# Editing a nanobody against the DUF7718 domain-containing protein

The target is the DUF7718 domain-containing protein, from Bacteria, and the binder is a nanobody; each chain is numbered sequentially from its first residue.

Target sequence: MRKKKRKQKSRVNSDKRLTQYNLSTNNRITYVYEHLPNKNTTEIICVSLDIKIIDDWVTIIYYDSHHSGILHRHTRIAYNDDADIVDYDRVKRKGTWNKLLHWAIEDIKNNYLWYKRKFLRLNKPLLKDIEVEEY

Starting nanobody sequence: QVQLQESGGGLVQAGGSLRLSCAVSGISANEYYFYWYRQAPGKQRELVAIILFGGAKNYADSAKGRFTISRDNTKNTVYLQMDNLKPEDTAVYYCNALSTSGNYWGQGTQVTVSS

Co-folded model of the target and the binder:
């Protein structure tokens, strides 16, 4: 369109809200959502679990609603590529967006060690010589 | 000073390919979530692709299978590879970086796909 578009002082913090904190020393949760003026939330951008491997944070689980308005979960399969499993089952489907967001956050907070252990087990051949702290 | 500079846009025939780059300075690309958005004239800005920590990726339905987001931490650059382009992909494409430390937008790069 036009160059004038750039003079918008408040666009930096427009629609997205982000929270990130450690669940334990080597495990953290991040959640990002868009806030609509007339509703509390509209789309869940991500609710993710990161685990620390060596000096890097690796996202192993994340939820999003992906424009369709249906919350779903991505489970990373492999440490060395992008492969994941998309799961619509066992994911809350009914309720307000705030309830769905809360549910996804609580799922990660309550289950992150189970997700982590599963990921590490699936990748044992690649990670067998690497110390990955549980907490 | 944080800057996100998109490049690689231009005019391309339908079925063609383009690679957009988002050169990042003032922050480390591996410490931010990165997004590509696009906005066609008279339309709302829409999400195209996301890259998370450790390389996890997600795409809008309109981009899935045709577009690939990636990050090269040694060049501090985020890319959007766009294949099999269609006229409806015509838009200004924006790079966006998000973390607890900030939310930064690039100025955009024009992509025009002719039939």
């Amino acid at each position: 369109m036009r160059k004038k578009k750039r003079k918008q002082k408040s666009r930096v913090n427009s629609d997205k809200r982000l929270t990130q904190y450690n669940l334990s020393t080597n495990n953290r949760i991040t959640y990002v959502y868009e806030h609509l003026p007339n509703k509390n939330t509209t789309e869940i951008i991500c609710v993710s679990l990161d685990i620390k491997i060596i000096d890097d944070w690796v996202t192993i689980i994340y939820y999003d609603s992906h424009h369709s308005g249906i919350l779903h979960r991505h489970t990373r399969i492999a440490y060395n590529d992008d492969a994941d499993i998309v799961d619509y089952d066992r994911v809350k489907r009914k309720g307000t967006w705030n309830k769905l967001l809360h549910w996804a956050i609580e799922d990660i907070k309550n289950n992150y060690l189970w997700y982590k252990r599963k990921f590490l087990r699936l990748n044992k051949p690649l990670l067998k010589d690497i110390e990955v702290e549980e907490y | 000073q944080v800057q996100l500079q998109e490049s690689g846009g231009g005019l391309v025939q339908a079925g063609g390919s383009l690679r957009l780059s988002c050169a990042v300075s003032g922050i480390s690309a591996n410490e931010y979530y990165f997004y590509w958005y696009r906005q066609a004239p008279g339309k709302q800005r829409e999400l195209v692709a996301i890259i998370l920590f450790g390389g996890a990726k997600n795409y809008a339905d309109s981009a899935k299978g045709r577009f690939t987001i990636s990050r090269d931490n040694t060049k501090n650059t985020v890319y959007l590879q766009m294949d099999n382009l269609k006229p409806e992909d015509t838009a200004v494409y924006y790079c966006n970086a998000l973390s607890t430390s900030g939310n930064y937008w690039g100025q955009g790069t024009q992509v025009t796909v002719s039939s």

Every structure, contact and outcome below is a computer prediction; none has been measured in a laboratory.

## 1. N to F at position 58

Q: The starting nanobody is the first parent sequence. The edit is N to F at position 58, in the second binding loop (CDR2). It trades a small polar side chain for a large aromatic one. How does the variant compare?

A: The variant is inferior by the score, so N58 stays. Neither the parent sequence nor the variant has a confidently predicted placement on the target, so there are no dependable contacts at position 58 to compare. The contacts leave this result unexplained.

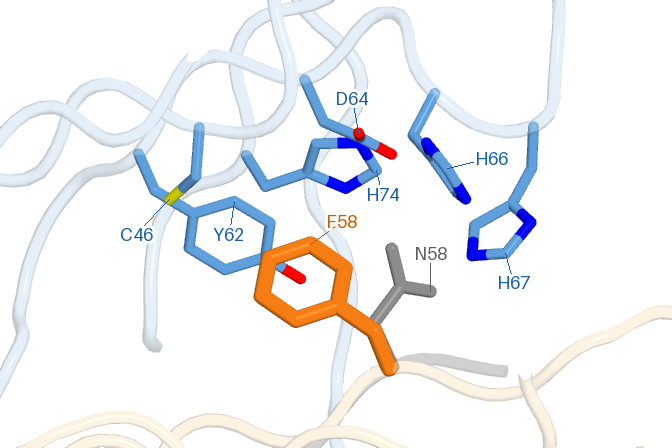
Binder edit N58F, with the old side chain in gray, the new one in orange and target residues C46, Y62, D64, H66, H67 and H74 in blue. Dashes in these pictures mark polar contacts in a single prediction; the discussion ignores those that don't recur across predictions.

## 2. G to E at position 54

Q: Also in CDR2, the edit is G to E at position 54. A residue with no side chain gains a long, negatively charged one. Does the score rise or fall?

A: By the score, this variant is inferior, and G54 is kept. The predicted placement is again too uncertain, before and after, to say what either residue touches. Glutamate adds both bulk and charge, and nothing here tells which of them matters, if either does.

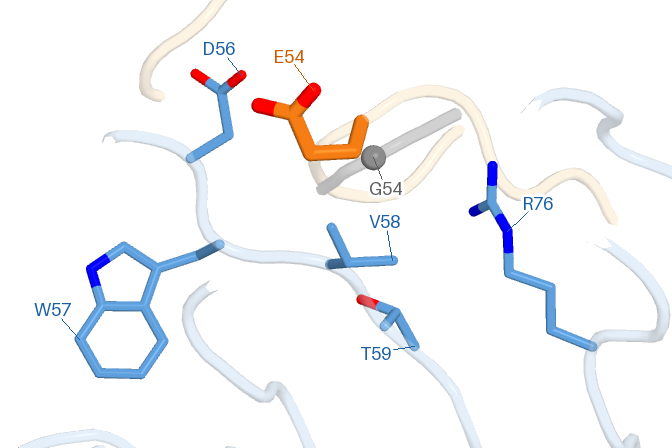
Binder edit G54E, shown with target residues D56, W57, V58, T59 and R76.

## 3. A to V at position 56

Q: The edit is A to V at position 56 in CDR2, a nonpolar side chain exchanged for a somewhat larger nonpolar one. What does the extra size do?

A: The variant is superior by the score, and V56 joins the parent sequence. The binder's A56 had no dependable contacts, whereas V56 is predicted to pack against the target's T59 and R76. A likely reason is that valine offers more nonpolar surface to bury than alanine does.

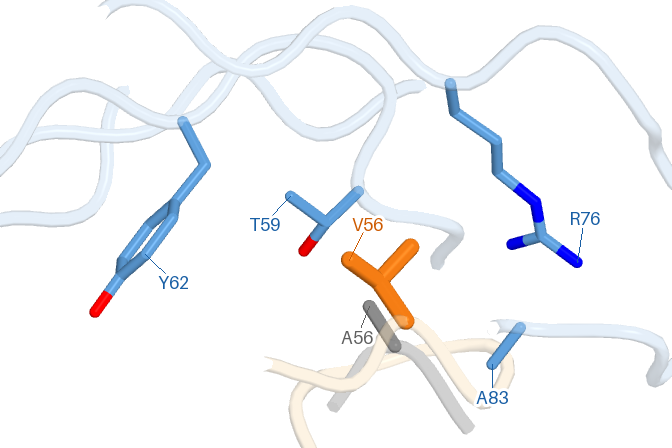
Binder edit A56V, shown with target residues T59, Y62, R76 and A83.

## 4. N to G at position 96

Q: Attention moves to the third binding loop (CDR3), where the edit is N to G at position 96. The polar side chain is removed altogether. How much does it matter?

A: This variant is far inferior by the score, so N96 remains. In the parent sequence, N96 makes a predicted hydrogen bond to the target's K16. With glycine, the model no longer places the binder confidently. Glycine has no side chain to replace the lost polar group, which probably contributes to the drop.

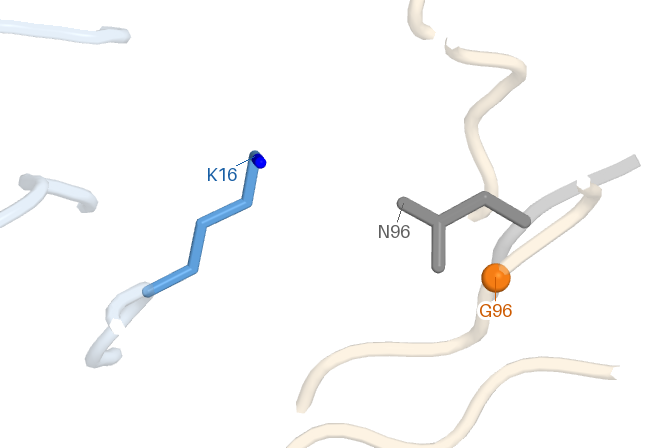
Binder edit N96G, shown with target residue K16.

## 5. F to K at position 53

Q: Back in CDR2, the edit is F to K at position 53. An aromatic side chain gives way to a flexible, positively charged one, and the target has an acidic residue, D50, in this area. Which suits the site better?

A: The lysine variant is far inferior by the score, and F53 stays. The parent's F53 packs on the target's D50, and its backbone hydrogen-bonds with the backbone of T59. With K53, the confident placement is gone. The inference is that a positive charge, even with D50 nearby, does not make up for the lost aromatic surface.

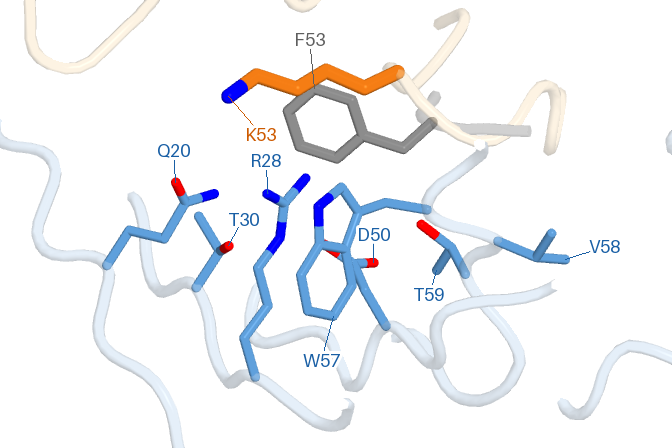
Binder edit F53K, shown with target residues Q20, R28, T30, D50, W57, V58 and T59.

## 6. V to E at position 56

Q: Position 56 in CDR2 is edited again, this time V to E. The nonpolar side chain becomes a negatively charged one, with the target's positively charged R76 close by. Could opposite charges help?

A: By the score, the variant is far inferior, so the parent sequence keeps V56. The valine's packing on the target's T59 and R76 is lost along with the confident placement, and no salt bridge to R76 is predicted with any confidence. Glutamate's charge probably makes it a poor substitute for a nonpolar side chain here.

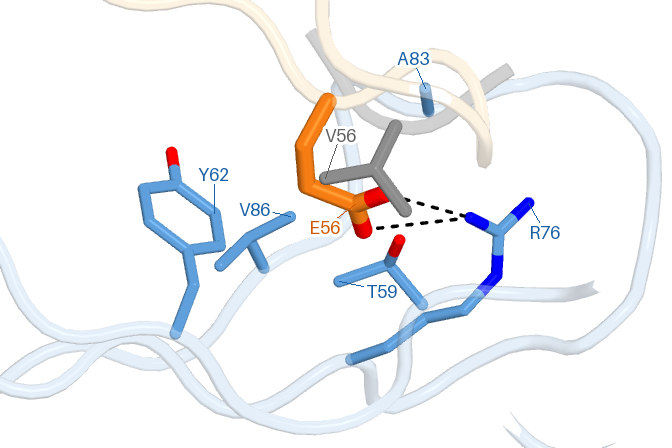
Binder edit V56E, shown with target residues T59, Y62, R76, A83 and V86.

## 7. L to M at position 52

Q: The edit is L to M at position 52 in CDR2, one nonpolar side chain for another that is longer and more flexible. Is so mild a change visible?

A: It is: the variant is superior by the score, and M52 is carried forward. The contacts do not explain why. L52 packs on the target's T59 and Y62, while M52 keeps only Y62, so the listed contacts shrink as the score improves.

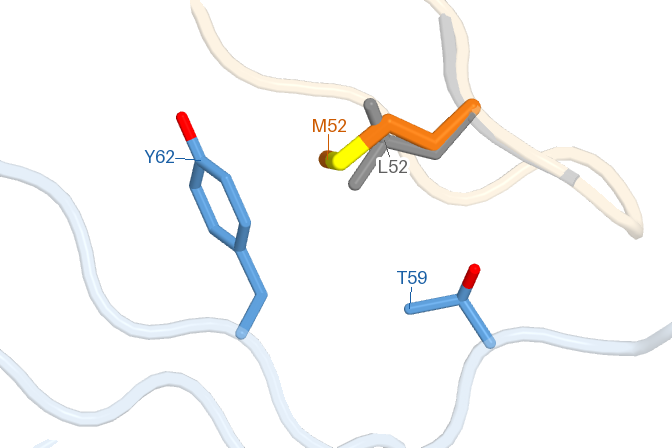
Binder edit L52M, shown with target residues T59 and Y62.

## 8. G to Y at position 55, N to K at position 58, S to E at position 101

Q: Three edits arrive together: G to Y at position 55 and N to K at position 58, both in CDR2, and S to E at position 101 in CDR3. How does the combination fare?

A: The combined variant is superior by the score, and all three edits enter the parent sequence. G55 barely met the target's D82, but Y55 packs on Y79, N80 and D81. At position 58, packing on Y62 continues, while a hydrogen bond to D64 becomes a salt bridge, as expected between lysine and an acidic residue. Position 101 has no steady contact before or after.

The predicted placement also shifts: V56 exchanges R76 for I77, G54 loses a backbone hydrogen bond to R76, and K57 no longer packs on D82. With so much changing at once, no single edit can take the credit.

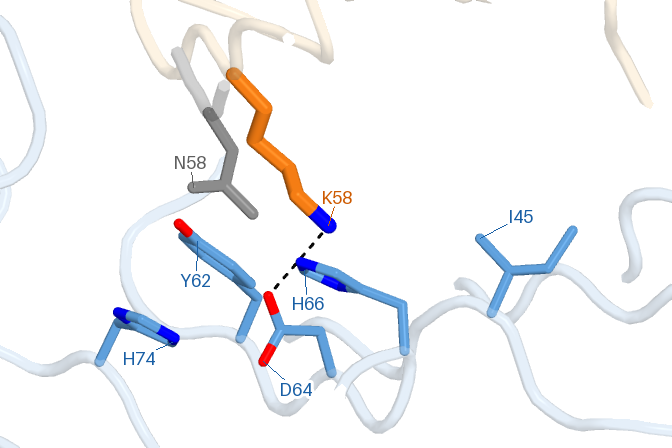
Binder edit N58K, shown with target residues I45, Y62, D64, H66 and H74.

## 9. Y to F at position 35, Y to I at position 55, S to E at position 99

Q: Another trio: Y to F at position 35 in the first binding loop (CDR1), Y to I at position 55 in CDR2, and S to E at position 99 in CDR3. Better or worse together?

A: Together they make an inferior variant by the score, and none is kept. F35 still packs on the target's K16, as Y35 did. I55 holds N80 and D81 but loses Y79, and E99 touches L18 as lightly as S99 did. Elsewhere, T100 loses T19, while Y33 gains packing on C46, G54 a backbone-to-backbone hydrogen bond with W57, and K57 a salt bridge with D82. Those gains do not rescue the score, and the blame cannot be divided among the three edits.

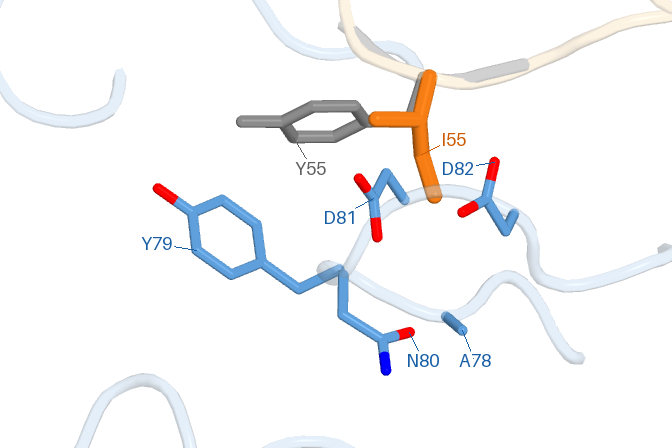
Binder edit Y55I, shown with target residues A78, Y79, N80, D81 and D82.

## 10. N to S at position 30

Q: In CDR1, the edit is N to S at position 30, a polar side chain replaced by a shorter polar one. Does the length matter?

A: The variant is level with the parent sequence by the score, so N30 stays. N30 hydrogen-bonds to the target's D56, and S30 only grazes it. The predicted interface apparently depends little on this bond.

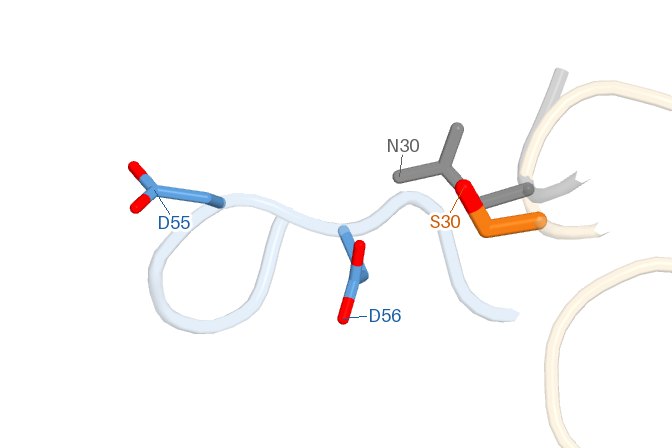
Binder edit N30S, shown with target residues D55 and D56.

## 11. M to L at position 52

Q: The edit is M to L at position 52 in CDR2, restoring the original residue now that its surroundings have changed. Does the earlier difference persist?

A: This time the two are level by the score, and M52 remains. M52 packs on the target's C46 and Y62, L52 on C46 alone, and K58 also loses Y62. Meanwhile N30 gains hydrogen bonds to R28 and D55 and packing on D56. Either nonpolar side chain seems acceptable in this setting.

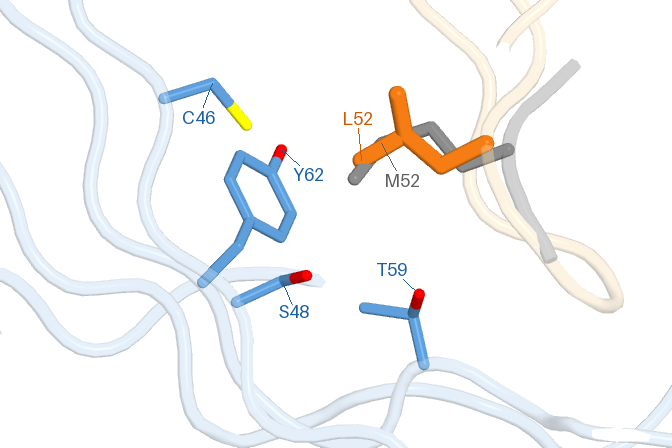
Binder edit M52L, shown with target residues C46, S48, T59 and Y62.

## 12. T to E at position 100

Q: In CDR3, the edit is T to E at position 100, which brings in length and a negative charge. What follows?

A: The variant is level by the score, so T100 is retained. T100 packs on the target's L18, T19 and Q20. E100 gives up L18 but keeps the other two, and its side chain hydrogen-bonds to the backbone of Q20. The loss and the gain may roughly offset each other.

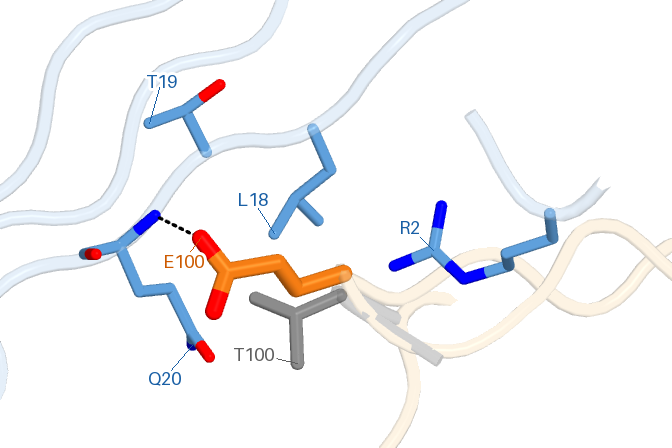
Binder edit T100E, shown with target residues R2, L18, T19 and Q20.

## 13. M to R at position 52, Y to G at position 55, K to T at position 57

Q: Three CDR2 edits come together: M to R at position 52, Y to G at position 55 and K to T at position 57. Where does the set land?

A: The set is inferior by the score, and the parent sequence is unchanged. R52 keeps Y62 but loses C46, and G55 gives up Y79, N80 and D81 for a faint touch on D82. T57 gains a hydrogen bond to D82, and G54 a backbone one to R76. F53, V56 and K58 lose their packing on D50, I77 and Y62 respectively. The losses are broad, but their separate causes cannot be told apart.

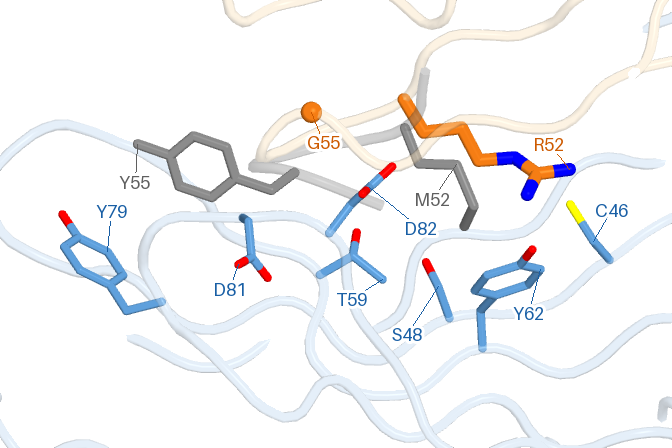
Binder edits M52R and Y55G, shown with target residues C46, S48, T59, Y62, Y79, D81 and D82.

## 14. N to D at position 30

Q: Position 30 in CDR1 returns with N to D, similar in size but negatively charged, in an area where the target has acidic residues. Is the charge a problem?

A: By the score the variant is level, so N30 stays. The hydrogen bond to the target's D56 disappears, as might be expected between two acidic side chains. In its place, D30 packs on W57 and its backbone hydrogen-bonds to R28, while Y33 gains C46 and F53 gains R28. These new contacts may compensate.

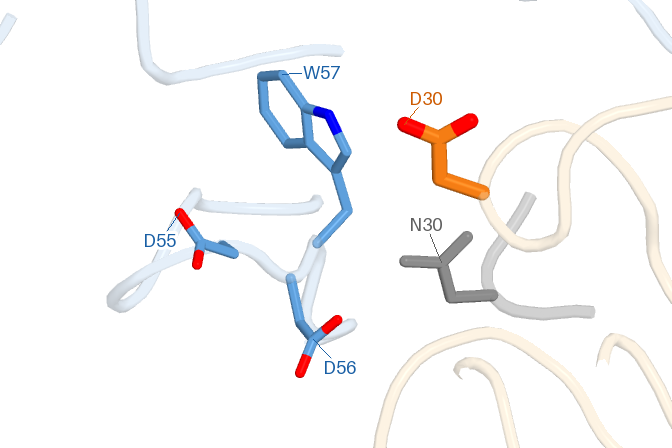
Binder edit N30D, shown with target residues D55, D56 and W57.

## 15. K to N at position 58

Q: The edit is K to N at position 58 in CDR2, undoing one member of the earlier trio. Is the lysine needed?

A: The variant is level by the score, and K58 is kept. K58 packs on the target's Y62 and forms a salt bridge with D64; N58 keeps only a hydrogen bond to D64. Either polar link to that acidic residue appears to be enough.

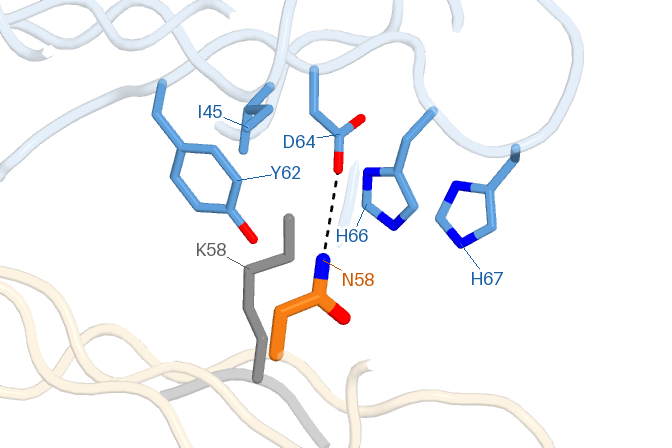
Binder edit K58N, shown with target residues I45, Y62, D64, H66 and H67.

## 16. Y to L at position 55

Q: The edit is Y to L at position 55 in CDR2, tested alone. It keeps a sizeable nonpolar side chain but removes the aromatic ring. Is bulk sufficient?

A: The variant is inferior by the score, so Y55 stays. L55 still packs on the target's N80 and D81 but loses Y79, and a new backbone-to-backbone hydrogen bond between G54 and W57 does not make up the difference. The tyrosine's aromatic ring is the likely advantage, and here no other edit clouds the comparison.

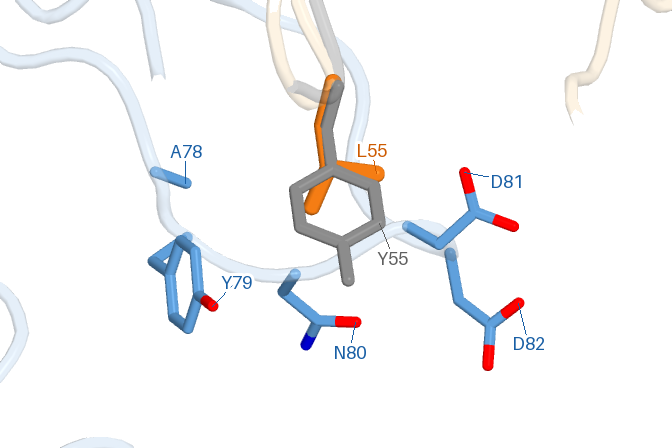
Binder edit Y55L, shown with target residues A78, Y79, N80, D81 and D82.

## The final design

The best design is the parent sequence from the eighth trial, carrying A56V, L52M, G55Y, N58K and S101E. It is far superior to the starting nanobody by the score, and its predicted interface is confident.

Final nanobody sequence: QVQLQESGGGLVQAGGSLRLSCAVSGISANEYYFYWYRQAPGKQRELVAIIMFGYVKKYADSAKGRFTISRDNTKNTVYLQMDNLKPEDTAVYYCNALSTEGNYWGQGTQVTVSS

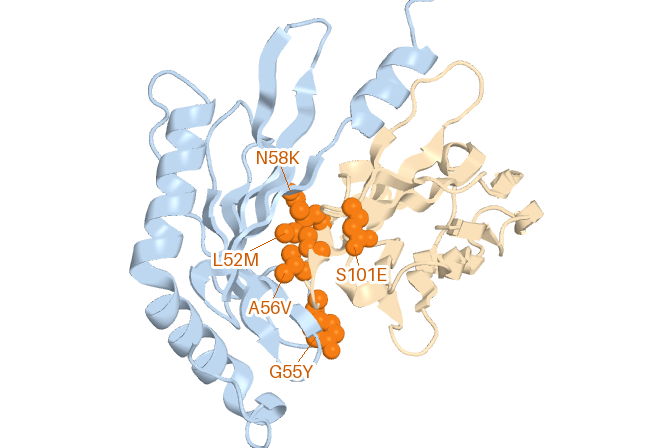
The whole final complex, with the target in pale blue, the binder in pale orange and the side chains that differ from the start as orange spheres.

## What this target wants from a binder

The predictions favor a CDR2 that presents nonpolar and aromatic side chains, supported by polar contacts at its edge and from CDR3. Position 53 wants an aromatic residue, since lysine there is far inferior. Position 56 wants a compact nonpolar one: valine surpasses alanine, and glutamate fails badly. Position 55 favors tyrosine over leucine; isoleucine and glycine also appear in inferior variants, though alongside other edits.

Position 52 accepts methionine or leucine, while arginine was tried only in an inferior combination. Position 58 suits a polar partner for the target's D64, either lysine or asparagine. In CDR3, position 96 needs a side chain that can hydrogen-bond to K16, as asparagine does. Positions 30 and 100 are tolerant.

What to avoid is charge at 53 or 56, loss of the side chain at 96, and loss of the aromatic ring at 55. Glutamate at 54 and phenylalanine at 58 also scored poorly, but without a confident placement to explain why.